The target is the arginine repressor of Streptococcus, possibly a single domain of it: MNKRERLEVIKDLVVRFPIDTQEEIVERLEAMGVNATQATVSRDIKELGIIKVPSADKGYIYGLPKAGLVKVKSQNVFEVSVMDKMINLRLVPGSSAVVKRRILEQFQEHVFSVIADDDSILLIVTNEGIISQIEQTVRGW

The starting binder is a nanobody of 115 residues: QLQLVESGGGLVQAGGSMRLSCAASRNVSEYVMGWHRQAPGKQRELVAKILLTYTEYADSVKGRFTISRDNTKNTVYLQMNSLKVEDTAVYYCAAQYSKGSPVYWGQGTQVTVSS

A model of the two together, with the target as the first chain:
Amino acid sequence: MNKRERLEVIKDLVVRFPIDTQEEIVERLEAMGVNATQATVSRDIKELGIIKVPSADKGYIYGLPKAGLVKVKSQNVFEVSVMDKMINLRLVPGSSAVVKRRILEQFQEHVFSVIADDDSILLIVTNEGIISQIEQTVRGW
Amino acid sequence: QLQLVESGGGLVQAGGSMRLSCAASRNVSEYVMGWHRQAPGKQRELVAKILLTYTEYADSVKGRFTISRDNTKNTVYLQMNSLKVEDTAVYYCAAQYSKGSPVYWGQGTQVTVSS
Repeated sequence: MNKRERLEVIKDLVVRFPIDTQEEIVERLEAMGVNATQATVSRDIKELGIIKVPSADKGYIYGLPKAGLVKVKSQNVFEVSVMDKMINLRLVPGSSAVVKRRILEQFQEHVFSVIADDDSILLIVTNEGIISQIEQTVRGW
Repeated sequence: QLQLVESGGGLVQAGGSMRLSCAASRNVSEYVMGWHRQAPGKQRELVAKILLTYTEYADSVKGRFTISRDNTKNTVYLQMNSLKVEDTAVYYCAAQYSKGSPVYWGQGTQVTVSS
């Protein structure tokens, strides 16, 4: 994949999917067999004029300033169960690394432990008071 | 839990064409989808990958094979033209969400190219 093609893929990813980290862009490119570093992706983001814009889920995601907010509906979390300080998530197969990263970026200070396999996450929090906020947030993902 | 089911394989004469299909049990629009093949006595090798509309091909099949997808049917296709005897293999559909995620495989479909 040459530079022009890489830039087109990055642009299409951020237009079509709610992506909020450079690591996710790198990982999706790597799954295609593109050996791109975070430094390369960072320069590509700057060259394309990609910025973080508000999303309907109260987070900021990568997007283009003139494209408006184009949200592709993504349902990576399809079941949330709570018991005491434990939150169990059932996920789209293969999405657990992305979902775990999003959880830690927003809630790391409240997380006692997180264990993930390919289609589920068990999250243990330090304080029950955060559970409803976590649940509300992940149901929008 | 993601299931992939290949179809469309069979016997074809050299120079002929064949289209393989891979039906997914779930929405795969965010996945890297691909076709791999394993000839008798050889290791499984990549044939083609697709992410969104972007495609990559093995050099041995460039210009002859086309990968495509129909997200409304959760289906990925491999159009194989100008088939050669060396294209004889079991063809497997694959899905991967991102690097480091598990690769999901179908059970494979046999393609046999006769001279």

The site lies mainly on helices near the target's N-terminus. It mixes nonpolar side chains, including Val9, Leu13, Phe17 and Met32, with charged ones such as Asp12, Arg16, Glu27 and Arg28. Numbering is sequential along each chain and follows no antibody scheme. All structures and binding effects described here are inferred by computation, and none has been measured.

The first mutant carries E30P in CDR1, and its predicted effect is positive. The starting nanobody has no reliable placement on the target, whereas in the mutant Pro30 rests against the target's Phe17 and Val92, and its backbone hydrogen-bonds to Arg28. Proline removes a charge and restricts the loop, either of which may help it settle beside an aromatic ring. This mutant becomes the working design, the reference for each new mutant until one surpasses it.

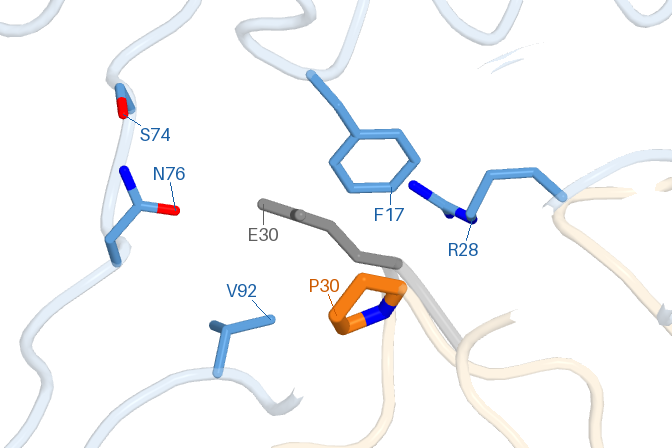
E30P, with the old side chain in gray, the new one in orange, and target residues including Phe17, Arg28 and Val92 in blue. Each close-up shows one of several predicted models, with close polar atoms joined by dashes; the text counts only contacts that most of the models share.

S98Y, in CDR3, has a negative predicted effect. Ser98 lies against the target's Glu27 and Arg28, and with tyrosine in its place the complex is no longer well defined. There may be too little room for a ring so close to the helix.

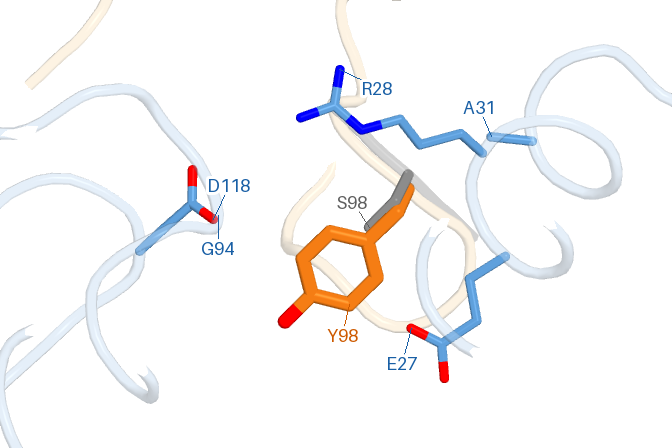
S98Y near the target's Glu27, Arg28 and Ala31.

For Y31T, L52I and Y97P together, one in each CDR, the predicted effect is strongly negative. In the working design, Tyr31 touches the target's Pro93, and Leu52 meets Asp12, Arg16 and Phe17. Tyr97 hydrogen-bonds to the target's Glu24 and Arg28 and lies against Val92 and Pro93. The mutant has no dependable pose. Proline cannot reproduce the side-chain bonds of Tyr97, but the loss cannot be assigned to any one substitution.

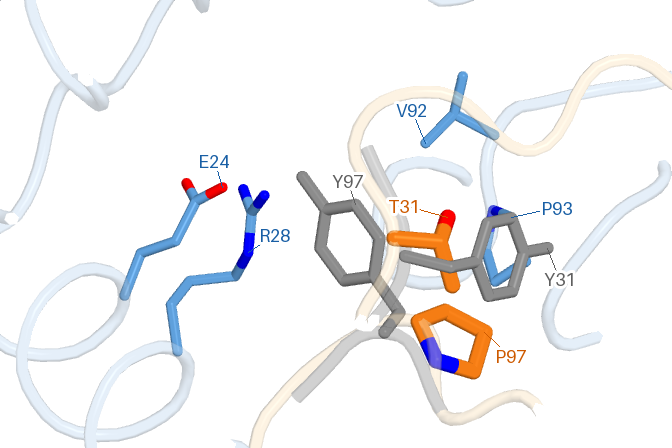
Y97P and Y31T laid onto the working design's pose, with the target's Glu24, Arg28, Val92 and Pro93.

Pairing Y97R with P102V in CDR3 gives a strongly negative predicted effect. Again the nanobody cannot be placed with confidence. Pro102 has no lasting target contact, while Y97R removes a well-connected ring and would put a positive charge near the target's Arg28. Repulsion is plausible, although losing the proline could also alter the loop.

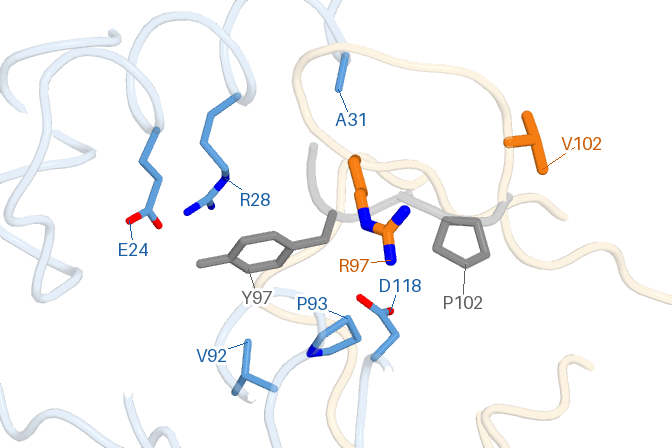
Y97R and P102V laid onto the working design's pose, with target residues including Glu24, Arg28 and Pro93.

The predicted effect of L52Y, in CDR2, is negative. Leucine fits among the target's Asp12, Arg16 and Phe17, whereas tyrosine leaves the binding mode uncertain. This space probably suits a compact aliphatic group better than a long, rigid ring with a polar tip.

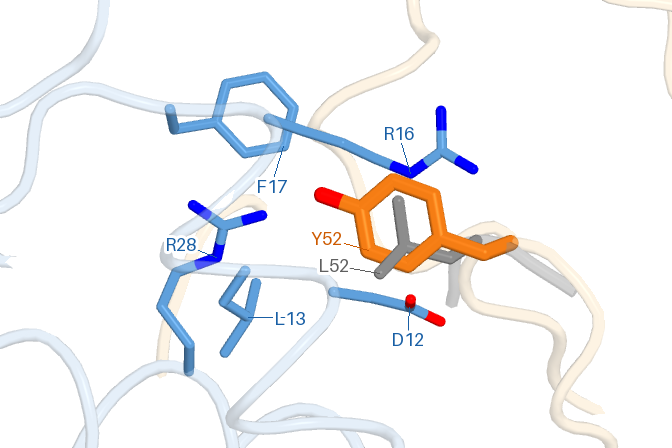
L52Y among the target's Asp12, Leu13, Arg16 and Phe17.

Y54F in CDR2 is combined with K99Y in CDR3, and the predicted effect is strongly negative. Tyr54 hydrogen-bonds to the target's Asp12 and to the backbone of Glu8, and Lys99 forms a salt bridge with the target's Glu30. The mutant gives up both the hydroxyl and the charge, and no convincing complex emerges. Either loss could be responsible.

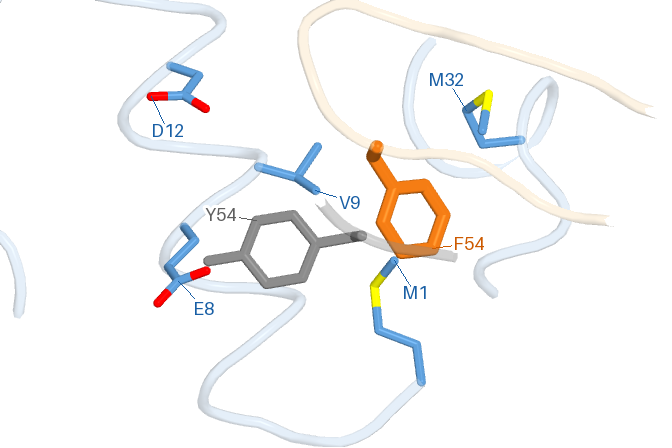
Y54F beside the target's Glu8, Val9 and Asp12.

With S29V in CDR1 and L51I in CDR2, the predicted effect is negative. Ser29 only grazes the target's Phe17, and Leu51 rests on the target's Met32. The mutant's placement is unresolved. Both new side chains branch next to the backbone and might disturb their loops, but the contacts offer no clear explanation.

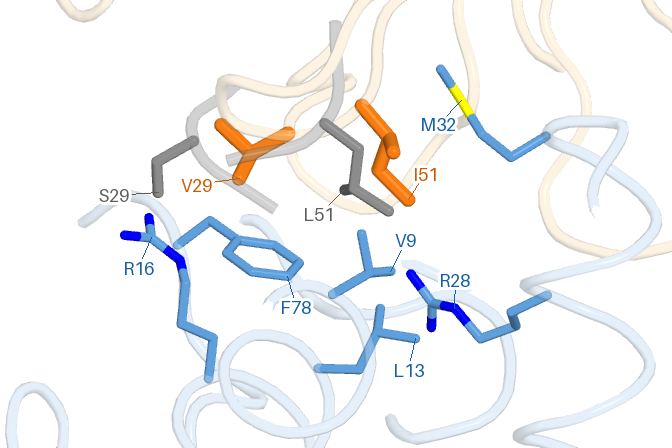
L51I and S29V, with target residues including Leu13, Arg16 and Met32.

L52I alone has a positive predicted effect. Ile52 keeps leucine's contacts with the target's Asp12, Arg16 and Phe17 and also reaches Leu13, although the binder's Tyr97 loses touch with Val92. Moving a methyl branch appears to improve the fit without adding bulk. The result also suggests that the earlier triple mutant suffered from Y31T, Y97P or both. L52I joins E30P in the working design.

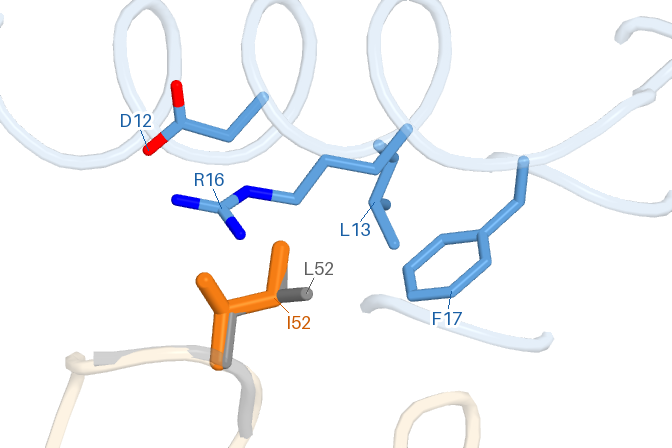
L52I with the target's Asp12, Leu13, Arg16 and Phe17.

For S98N in CDR3, the predicted effect is strongly negative. Asn98 retains serine's contacts with the target's Glu27 and Arg28 and even adds a hydrogen bond to Glu27, so the contacts do not account for the outcome. As with tyrosine, a side chain larger than serine may be costly to accommodate here.

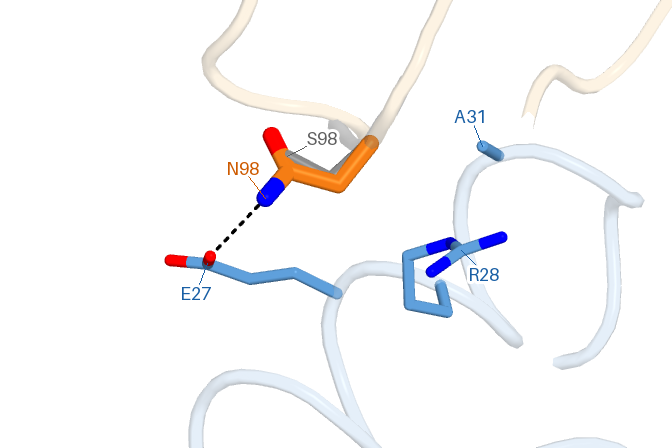
S98N beside the target's Glu27, Arg28 and Ala31.

E56I in CDR2 and G100S in CDR3 together have a positive predicted effect. Ile56 lies on the target's Met32 as glutamate did, but offers a nonpolar partner to that nonpolar side chain. Ser100 hydrogen-bonds to the target's Glu27, where glycine made no consistent contact, while Ser98 loses contact with the target's Arg28. Both substitutions make chemical sense, and their contributions cannot be separated. Both are carried forward.

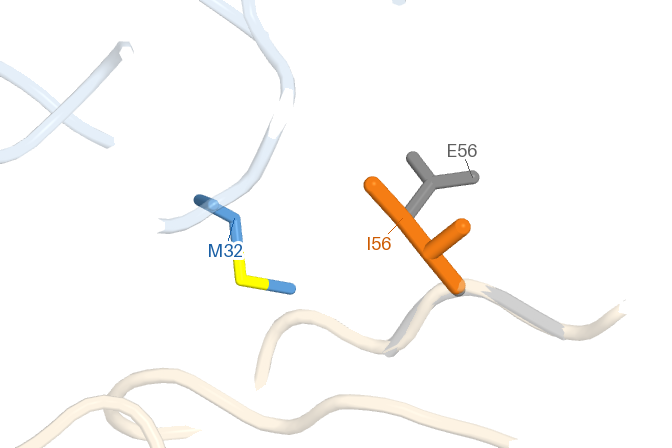
E56I at the target's Met32, with the previous binder laid onto the new pose.

A mutant with R26W and P30Y in CDR1 and Y54W in CDR2 shows a strongly negative predicted effect. The nanobody shifts on the target. Trp26 finds the target's Phe78, where arginine had no regular partner, and Tyr30 extends beyond Phe17 to Pro18, Val72 and Ser74. Trp54 lies among nonpolar target residues, without tyrosine's hydrogen bonds to Glu8 and Asp12. The binder's Tyr97 also loses its bond to Glu24 and its backbone bond to Arg28. The added packing seems not to repay the lost polar interactions.

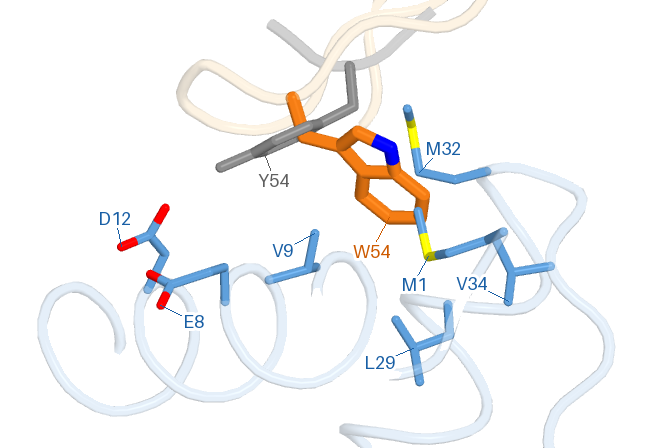
Y54W with target residues including Met1, Val9, Asp12, Leu29, Met32 and Val34.

S98G is roughly neutral in its predicted effect. Serine sits against the target's Glu27, while glycine only brushes Glu27, Arg28 and Ala31. The pose adjusts, and the binder's Lys99 and Ser100 gain backbone hydrogen bonds to Glu27 as Lys99 loses its packing there. Small size may thus matter more at position 98 than the hydroxyl. The working design keeps serine.

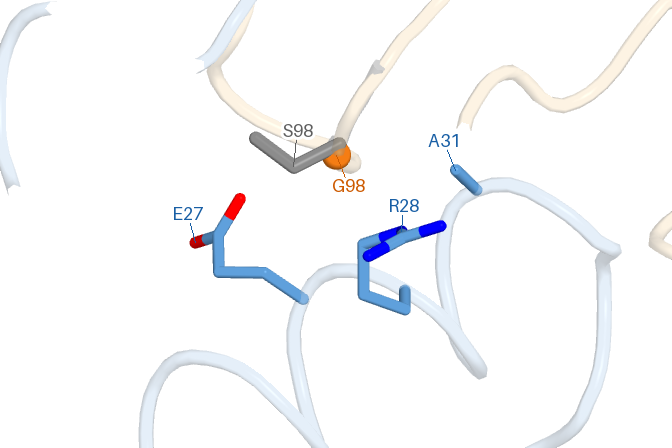
S98G next to the target's Glu27, Arg28 and Ala31.

When Y54G in CDR2 accompanies S101T in CDR3, the predicted effect is strongly negative. No reliable pose remains. Glycine removes the ring that covers the target's Glu8, Val9 and Asp12, along with its hydrogen bonds. Ser101 has no persistent target contact, which makes Y54G the likelier cause, though it is not tested alone.

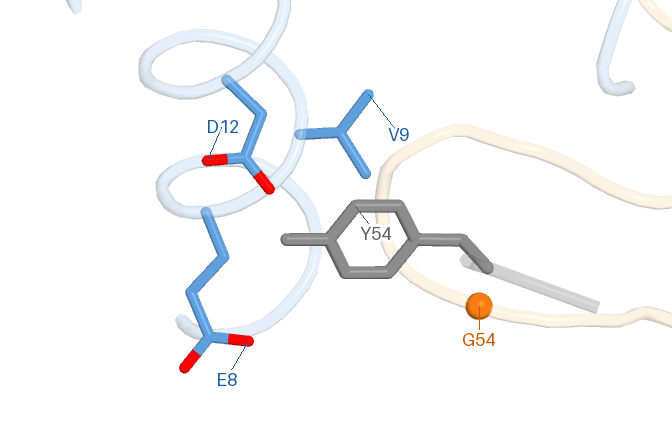
Y54G laid onto the working design's pose, with the target's Glu8, Val9 and Asp12.

By itself, Y54W has an essentially neutral predicted effect. Tryptophan loses tyrosine's bond to the backbone of the target's Glu8, but lies along Glu5, Glu8 and Val9 and still hydrogen-bonds to Asp12. Another aromatic donor can apparently serve here, so the earlier loss with Trp54 probably depended on the accompanying CDR1 substitutions. Tyr54 stays in the working design.

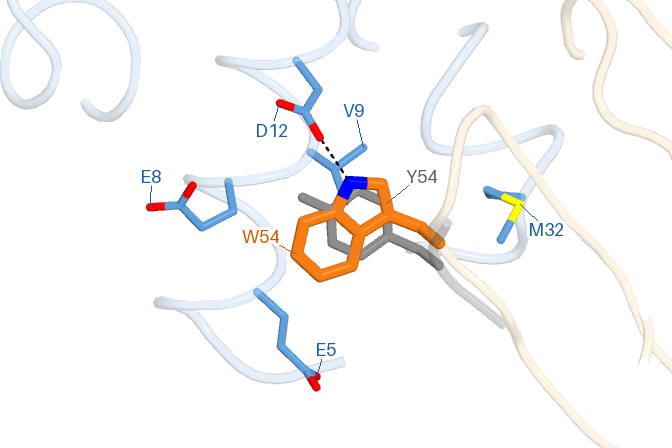
Y54W along the target's Glu5, Glu8, Val9 and Asp12.

R26H in CDR1, with T53S and Y54H in CDR2, gives a positive predicted effect. His54 lacks tyrosine's bond to the target backbone but preserves the packing on Glu8 and Val9 and the hydrogen bond to Asp12. Ser53 lightly touches the target's Asp12, where threonine had no steady contact, and neither residue at position 26 engages the target. The pose shifts, bringing the binder's Ile56 against Met1. No single substitution can be credited, and all three enter the working design.

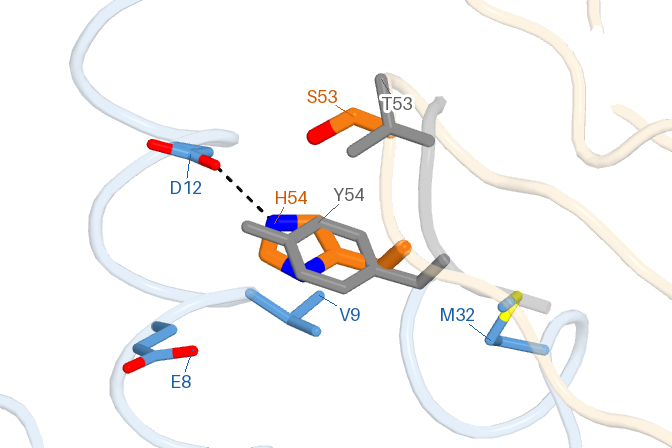
Y54H and T53S with the target's Glu8, Val9, Asp12 and Met32.

For L51F in CDR2, the predicted effect is negative. Leu51 now contacts the target's Leu13 and Met32. Phenylalanine keeps both and adds Phe17, but the nanobody moves and its neighboring Ile52 loses Leu13. The larger ring seems to gain its contact at the expense of the fit next door, and leucine is retained.

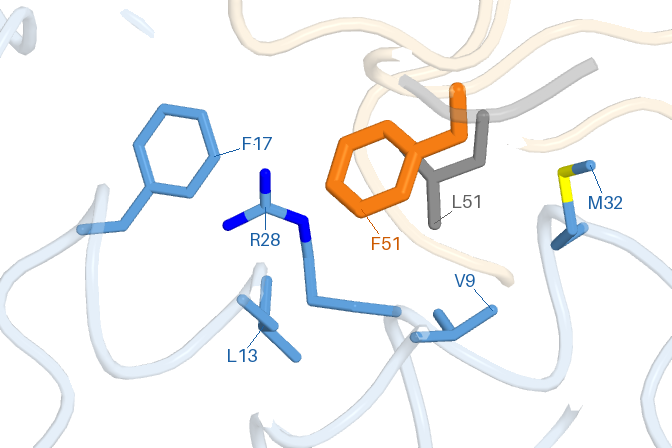
L51F among the target's Leu13, Phe17 and Met32.

The best design overall carries R26H, E30P, L52I, T53S, Y54H, E56I and G100S. It is predicted to be far better than the start and has a confidently modelled interface.

Its sequence is: QLQLVESGGGLVQAGGSMRLSCAASHNVSPYVMGWHRQAPGKQRELVAKILISHTIYADSVKGRFTISRDNTKNTVYLQMNSLKVEDTAVYYCAAQYSKSSPVYWGQGTQVTVSS

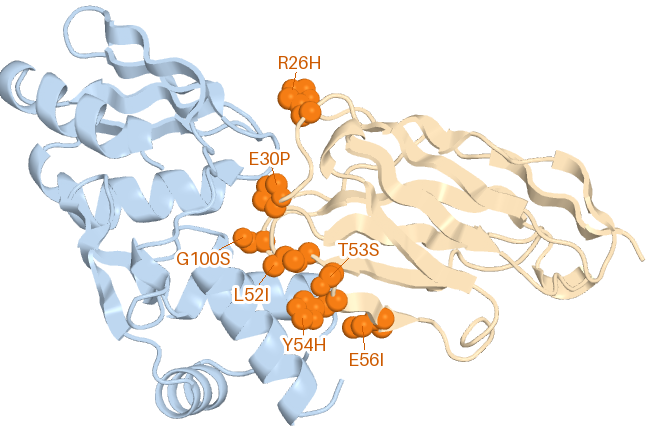
The whole final complex, with the target in pale blue, the binder in pale orange and the side chains that differ from the start as orange spheres.

Against this target, the predictions favor compact nonpolar side chains over the patch formed by Leu13, Phe17 and Met32. The binder supplies these through Pro30, Val32, Leu51, Ile52 and Ile56, while its Lys49 hydrogen-bonds to the backbone of the target's Ala31. At binder position 54, they favor an aromatic ring that can also hydrogen-bond to the target's Asp12. Along the target's Glu27, Arg28 and Glu30, the preferred CDR3 has tyrosine at 97, serine or glycine at 98, lysine at 99 and a hydrogen-bonding serine at 100, although positions 97, 99 and 100 are varied only alongside others. The predictions disfavor aromatic bulk at 51 and 52, side chains larger than serine at 98, and combinations that gain packing while sacrificing the hydrogen bonds made at 54 and 97.